User: The target is a cupin type-2 domain-containing protein from Thermotogota.

Target sequence: MKKVNMKELPVIFQKEGIKAKRIYDREAAQANIITIEPGYTLPLHTVPVDIFMFVLEGKGRFTIGDECFELTKHELIEGPKDVPHGIENTGNDPLKVLVVKTPRG

Starting nanobody, numbered sequentially along the chain: QVQLQESGGGLVQAGDSLRLSCTTSGSTFRYSGVGWFRQAPGEEREFGASITNNGVTVYADSVKGRFTISRDNAKNTVYLQMNSLKAEDTAVYYCAAIRDLFSVQASDIDYWGQGTQVTVSS

Folding the sequences together gives this model.
Amino acid sequence: MKKVNMKELPVIFQKEGIKAKRIYDREAAQANIITIEPGYTLPLHTVPVDIFMFVLEGKGRFTIGDECFELTKHELIEGPKDVPHGIENTGNDPLKVLVVKTPRG
Amino acid sequence: QVQLQESGGGLVQAGDSLRLSCTTSGSTFRYSGVGWFRQAPGEEREFGASITNNGVTVYADSVKGRFTISRDNAKNTVYLQMNSLKAEDTAVYYCAAIRDLFSVQASDIDYWGQGTQVTVSS
């Protein structure tokens, strides 16, 4: 069994203002840390499995379908499969969000 | 399950353009878009570009600015417009069903097309 430090993991996705690191990747679940810089938005998209999202740092506006929610550190929101979701960094600091897919899909 | 069929490959000269097509059929239930990967001889399949069902695009640095991915939902078809082709673009091009916009590694892909050869001569 091996400890994982996210600072040592590679960025697996980078698009203007948005980075992702994959911290766990098993058939039962996949976990990514998404970092969004101030003023940037992870655009609305769908995934074919249920997810949950947990704010590690910062604050943001989370869009789930037609609803919007403001979340800050230590708050969690679910993203149902096939429902569009997106994340806007509404703060002045980087927004870090743990996003978990169960199953990995 | 989902089936993907590429078309449009061929032999072209450096500097030319070529458009690839990927038509999807069957169940697309678990997939959020289509990606294009390529494999040069002796290499691993590498990510080129992807587009989600709602139009979000991602490009590898090596093709950004030269390749454009687009989709026609009415035809269940995704296009890869390849401009300013170079010899190093020579590869078999595969379309793939992606699960989300982060699906940029070959290990993320369950379903591939059969591939279409693109050869760029100098």
């Amino acid at each position: 069994m091996k400890k994982v430090n996210m600072k040592e993991l590679p960025v697996i996705f980078q698009k203007e203002g948005i980075k992702a690191k994959r911290i766990y990747d098993r058939e039962a679940a996949q976990a990514n840390i998404i970092t969004i810089e101030p003023g940037y938005t992870l655009p609305l998209h769908t995934v074919p499995v249920d997810i949950f999202m947990f704010v590690l740092e910062g604050k943001g506006r989370f869009t789930i379908g037609d609803e919007c929610f403001e979340l800050t550190k230590h708050e969690l929101i679910e993203g149902p499969k096939d429902v569009p979701h997106g994340i806007e960094n509404t703060g002045n600091d980087p927004l870090k969000v743990l996003v978990v897919k169960t199953p990995r899909g | 399950q989902v089936q993907l069929q590429e078309s449009g490959g061929g032999l072209v000269q450096a500097g030319d353009s070529l458009r690839l097509s990927c038509t999807t059929s069957g169940s697309t239930f678990r997939y959020s878009g289509v990606g294009w990967f390529r494999q040069a001889p002796g290499e691993e399949r590498e990510f080129g570009a992807s587009i989600t069902n709602n139009g979000v695009t991602v490009y590898a640095d090596s093709v950004k600015g030269r390749f454009t991915i687009s989709r026609d939902n009415a035809k269940n078809t995704v296009y890869l417009q390849m401009n300013s082709l170079k010899a190093e673009d020579t590869a078999v091009y595969y379309c793939a069903a992606i699960r989300d916009l982060f699906s940029v590694q070959a290990s993320d892909i369950d379903y591939w097309g059969q591939g279409t050869q693109v050869t760029v001569s100098s």

The structures are computed, and every binding verdict rests on how those modelled interfaces score, with nothing measured.

Is the combination of F29V, D100V and L101A likely to be harmful to binding?

Model: Yes, likely harmful. These mutations shrink side chains in CDR1 and CDR3 and remove a charge. Neither design docks convincingly, so contacts cannot explain the drop, and the starting nanobody remains the reference.

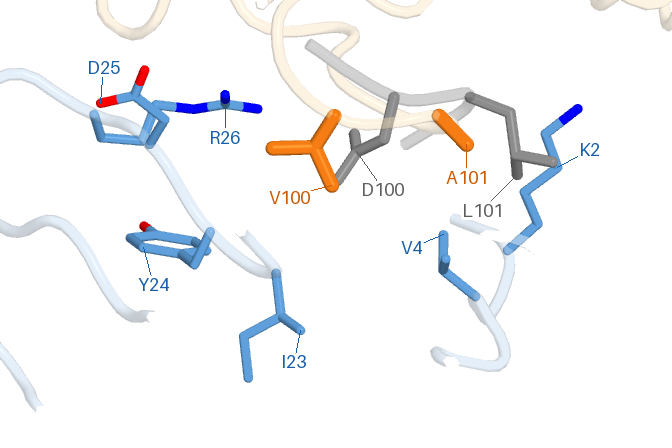
D100V and L101A near target Tyr24, Asp25 and Arg26, with the old binder laid onto the new pose; old side chains are gray, new ones orange and target residues blue. Dashes in these pictures mark polar contacts in a single prediction; the text follows the consensus of the predictions, so the two can differ.

User: Evaluate how V104F affects this binder compared with the reference.

Model: It probably underperforms the reference. A bulky aromatic ring replaces a small branched side chain in CDR3, and the binder's placement stays uncertain.

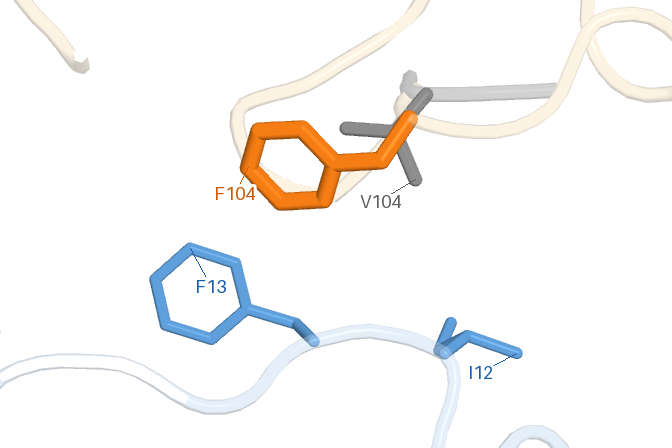
V104F with target Ile12 and Phe13.

User: Which direction does the affinity for the target move with S32I?

Model: Downward, in the prediction. CDR1 trades a small hydroxyl side chain for a larger hydrophobic one, with no dependable contacts to explain the loss.

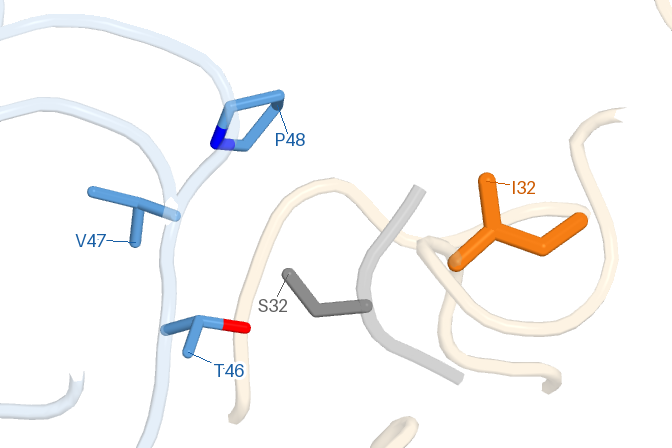
S32I with target Thr46, Val47 and Pro48.

User: If we swap in S32G, D100N and V104I, does the binder hold onto the target any differently?

Model: Yes, it is predicted to lose hold. CDR1 gains flexibility, while CDR3 loses a charge and adds a little bulk. The pose remains unresolved, and no single mutation can be blamed.

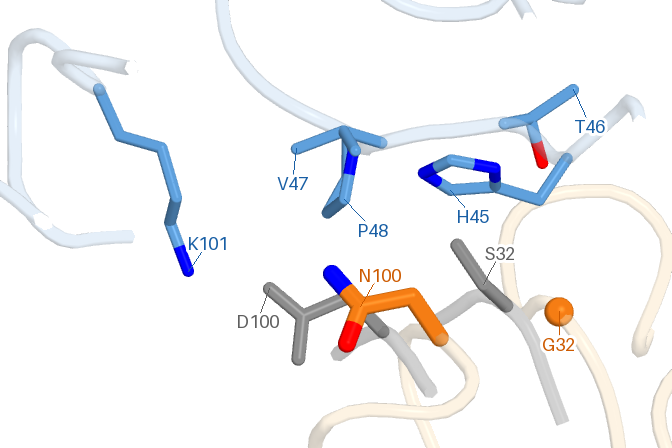
D100N and S32G with target His45, Val47, Pro48 and Lys101.

User: Does F102P disrupt the binder's association with the target?

Model: Yes, modelled association is weaker. Proline removes an aromatic ring and a backbone NH from CDR3, but without a reliable pose the cause is unclear.

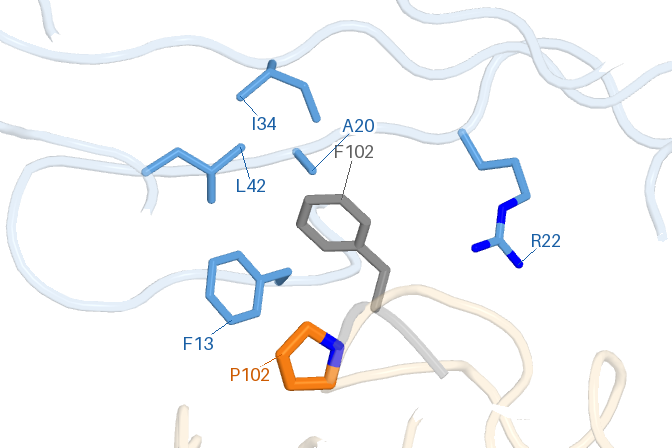
F102P with target Phe13, Arg22, Ile34 and Leu42.

User: Does V104P undermine the reference's showing against the target?

Model: Yes, it is predicted to do worse. Proline constrains the CDR3 backbone, yet still yields no trustworthy docking. The starting sequence stays the reference.

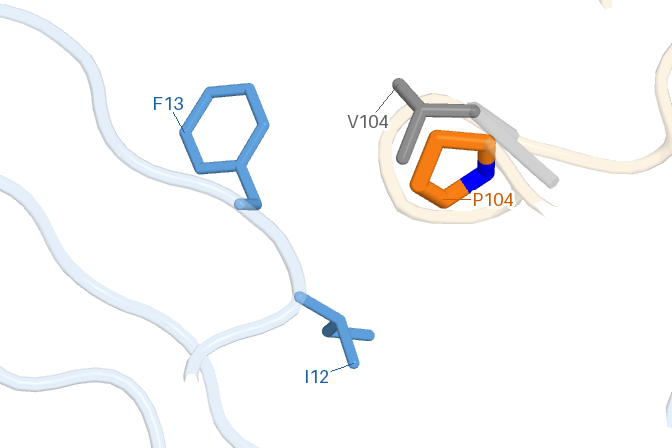
V104P with target Ile12 and Phe13.

User: Is N54T likely to be harmful to binding?

Model: No, likely very beneficial. The binder now adopts a credible pose, with Thr54 in CDR2 hydrogen bonding to the backbone of Leu44 in a target loop. Threonine's short, branched side chain may hold a hydroxyl where that backbone can use it. This mutant becomes the reference.

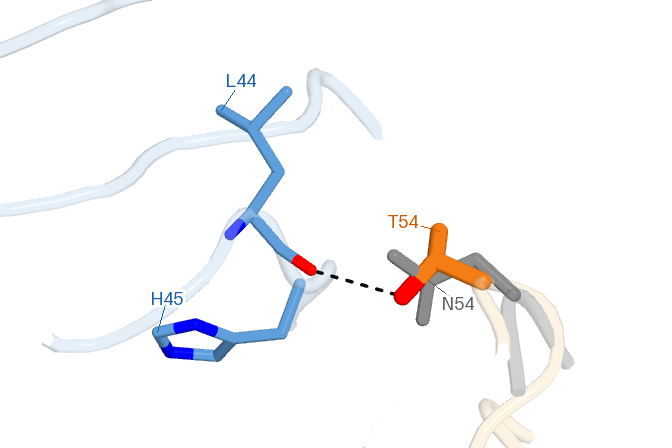
N54T with target Leu44 and His45.

User: Evaluate how R30S affects this binder compared with the reference.

Model: It probably matches the reference. Arg30 in CDR1 only grazes target Pro48, as does serine, suggesting that the long, charged side chain adds little here. The reference keeps Arg30.

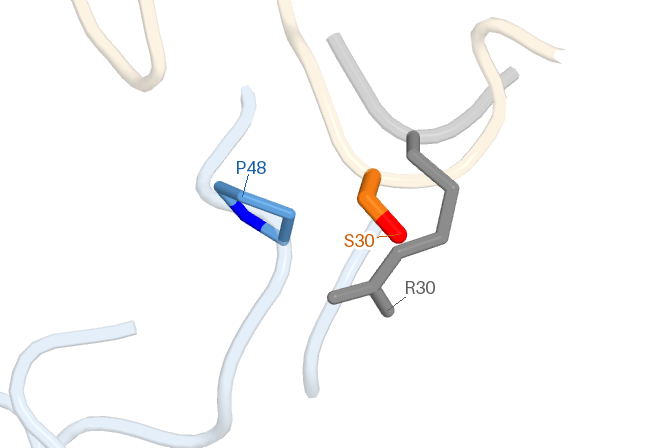
R30S with target Pro48.

User: Which direction does the affinity move with V104T?

Model: Sharply upward, by prediction. The binder's Val104 merely brushes Ile12 and Phe13 on a target strand, whereas Thr104 hydrogen bonds to the backbone of Ile12. Threonine is close to valine in shape, so its hydroxyl probably adds an anchor without demanding more room. The reference now carries N54T and V104T.

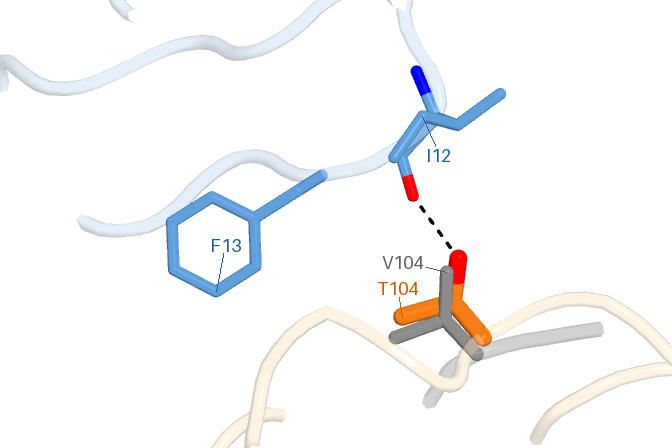
V104T with target Ile12 and Phe13.

User: If we swap in V58I, does the binder hold on any differently?

Model: Yes, its predicted hold weakens. Valine and isoleucine at this CDR2 position both rest against target Phe13, so the contacts don't explain the difference. Val58 stays.

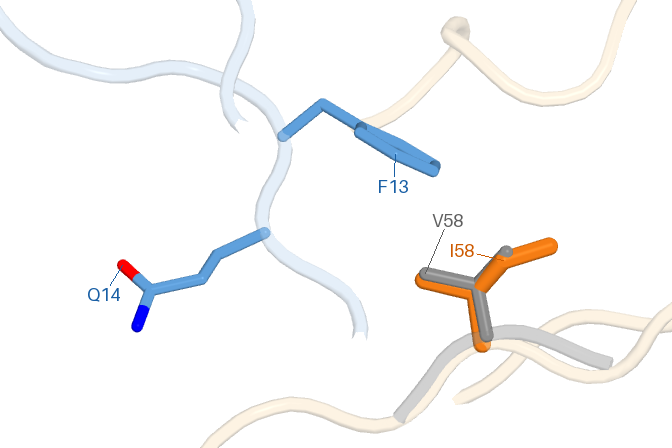
V58I with target Phe13 and Gln14.

User: Does L101S disrupt association with the target?

Model: Yes, modelled association is badly disrupted. Leu101 in CDR3 nestles against target Phe13, Leu42 and His45, and with serine the binder loses its defined pose. A small polar side chain presumably cannot cover this largely hydrophobic patch.

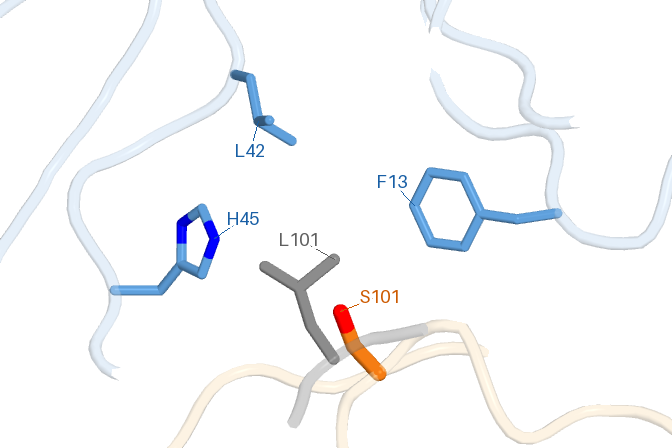
L101S with target Phe13, Leu42 and His45.

User: Do D100A, L101K and D108G together undermine what the reference does well?

Model: Yes, severely, and the predicted docking becomes unreliable. In the reference, the binder's Asp100 forms a salt bridge with target Lys101, and its Asp108 forms one with target Arg22, despite lying near the like-charged target Asp25. The mutant removes both acids and puts a charge in place of the hydrophobic Leu101. Any of these could contribute.

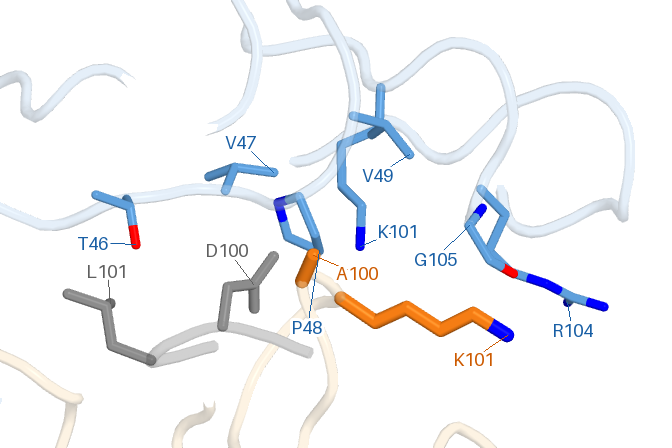
L101K and D100A, laid onto the reference pose, with target Val47, Pro48, Lys101 and Arg104.

User: Is L101N likely to be harmful to binding?

Model: Yes, likely very harmful. Asparagine is nearer leucine's size than serine is, yet the contacts with target Phe13, Leu42 and His45 again give way to an uncertain pose. That suggests the position needs hydrophobic character.

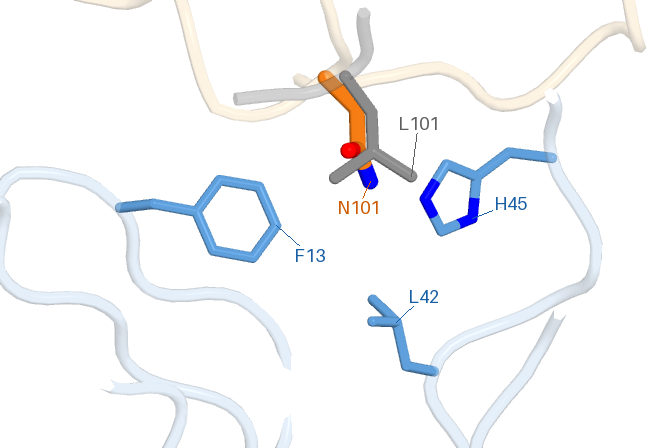
L101N with target Phe13, Leu42 and His45.

User: Evaluate how Y59S affects this binder compared with the reference.

Model: It probably underperforms by a wide margin. Either residue at this CDR2 position only skims target Gln14, but other contacts shift. The binder's Val56 loses its packing against target Lys15, while its Arg30 gains a hydrogen bond to the backbone of target Gly105 and its Thr104 settles against target Ile12. Tyr59 may help by supporting the shape of CDR2, and it is retained.

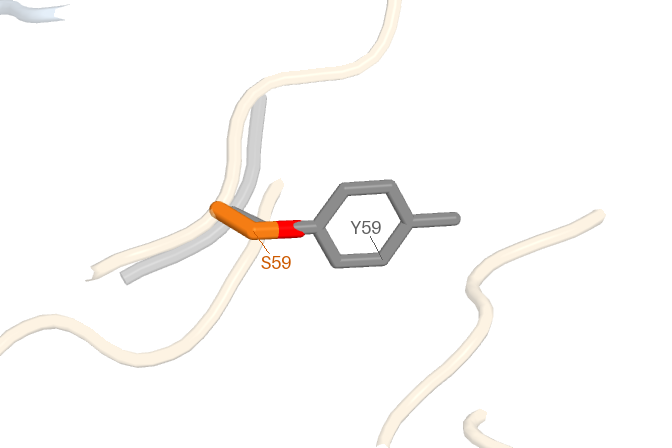
Y59S, with no target residue near enough to be drawn.

User: Which direction does the affinity move with R30N, D100E and Q105L?

Model: Upward, according to the model. The binder's Arg30 had only glancing contact with target Pro48, Val49 and Gly105, whereas Asn30 sits properly against Pro48. Glu100 keeps the salt bridge to target Lys101, and its longer side chain also meets target Val47. Leu105 lies against target Ile12 as glutamine did, but offers a more hydrophobic surface. The credit cannot be divided, and all three enter the reference.

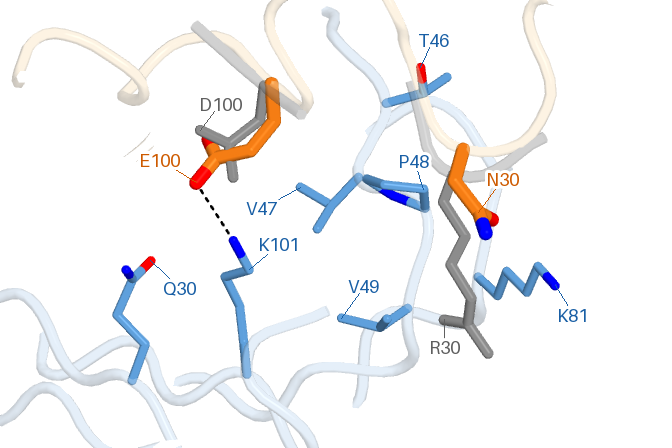
D100E and R30N with target Val47, Pro48, Lys81 and Lys101.

User: If we swap in E100K, does the binder hold on any differently?

Model: Yes, it is predicted to lose much of its hold. Glu100 touches target Val47 and pairs with target Lys101, while the lysine mutant has no settled pose. Reversing the charge probably turns attraction into repulsion.

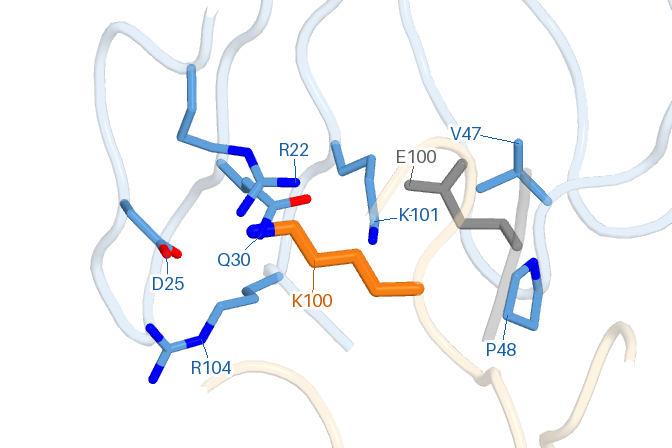
E100K, laid onto the reference pose, with target Val47, Lys101 and Arg104.

User: Does F102L disrupt association with the target?

Model: No, predicted association is about the same. Phe102 in CDR3 fits against target Phe13, Ala20, Ile34 and Leu42. Leucine keeps Phe13, gives up the others and picks up target Asn32, while the backbone hydrogen bond to target Arg22 survives. An aromatic ring therefore seems optional, though the reference keeps it.

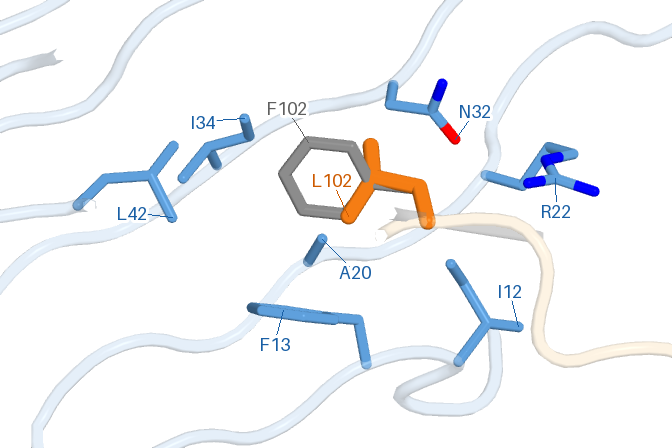
F102L with target Phe13, Ala20, Arg22, Asn32, Ile34 and Leu42.

User: Do F29S, N30R and V58I together undermine what the reference does well?

Model: Yes, they are predicted to set it back. The binder's position 29 loses its faint touch on target Lys81, Arg30 meets target Pro48 more loosely than Asn30 did, and Ile58 still leans on target Phe13. V58I was unfavorable alone earlier, so the CDR1 mutations need not be responsible.

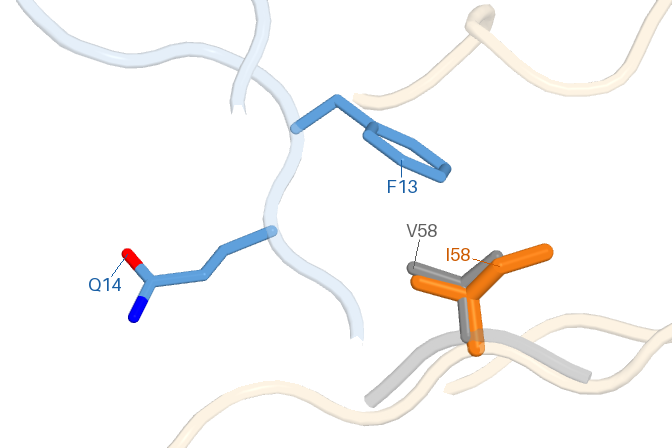
V58I with target Phe13 and Gln14.

User: Is V58I alone likely to be harmful to binding in the current reference?

Model: Yes, likely harmful here too. Contact with target Phe13 persists, so the repeated loss may reflect a snug site that accommodates the extra carbon poorly. Val58 stays.

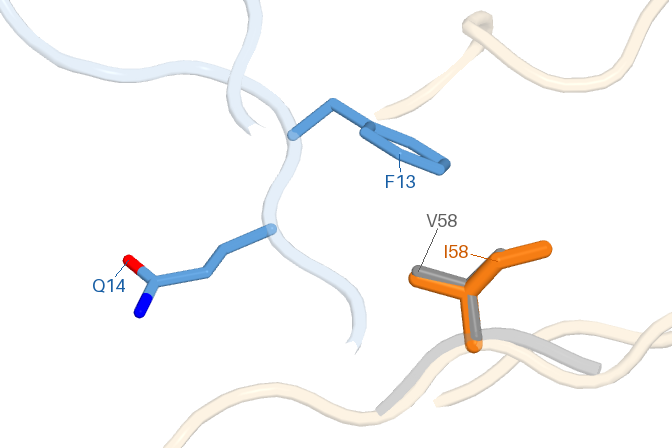
V58I with target Phe13 and Gln14.

User: Which design comes out best overall?

Model: The one carrying R30N, N54T, D100E, V104T and Q105L. It is predicted to bind far better than the starting nanobody, with a confidently modelled interface.

Its sequence: QVQLQESGGGLVQAGDSLRLSCTTSGSTFNYSGVGWFRQAPGEEREFGASITNTGVTVYADSVKGRFTISRDNAKNTVYLQMNSLKAEDTAVYYCAAIRELFSTLASDIDYWGQGTQVTVSS

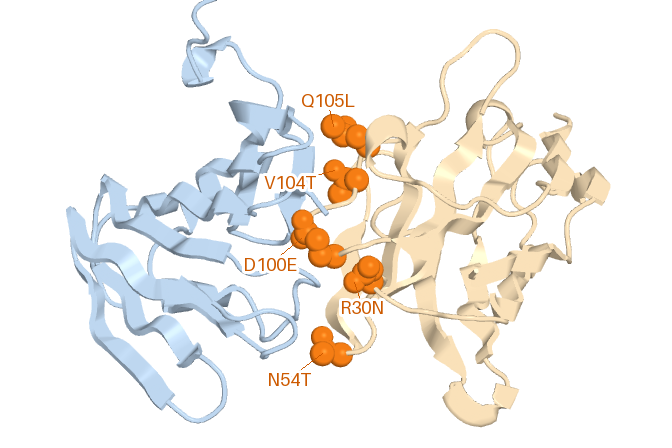
The whole final complex, with the target pale blue, the binder pale orange and side chains that differ from the start as orange spheres.

User: What does this target want from a binder?

Model: The predictions favor hydrophobic cover around target Phe13, flanked by polar anchors. That cover comes from the binder's Val58, Leu101 and a sizeable nonpolar residue at 102, either phenylalanine or leucine. Threonines at binder positions 54 and 104 bring the large gains, hydrogen bonding to the backbones of target Leu44 and Ile12.

Binder position 100 favors an acid facing target Lys101, and the binder's Asp108 pairs with target Arg22, though its contribution is never isolated. The binder's Val56 and Thr57 engage target Lys15. Its Asn30 and Leu105, against target Pro48 and Ile12, are supported only as a package with Glu100.

In the binder, the predictions argue against polar residues at 101, a positive charge at 100, isoleucine at 58 and cutting Tyr59 down to serine, even though that tyrosine hardly reaches the target.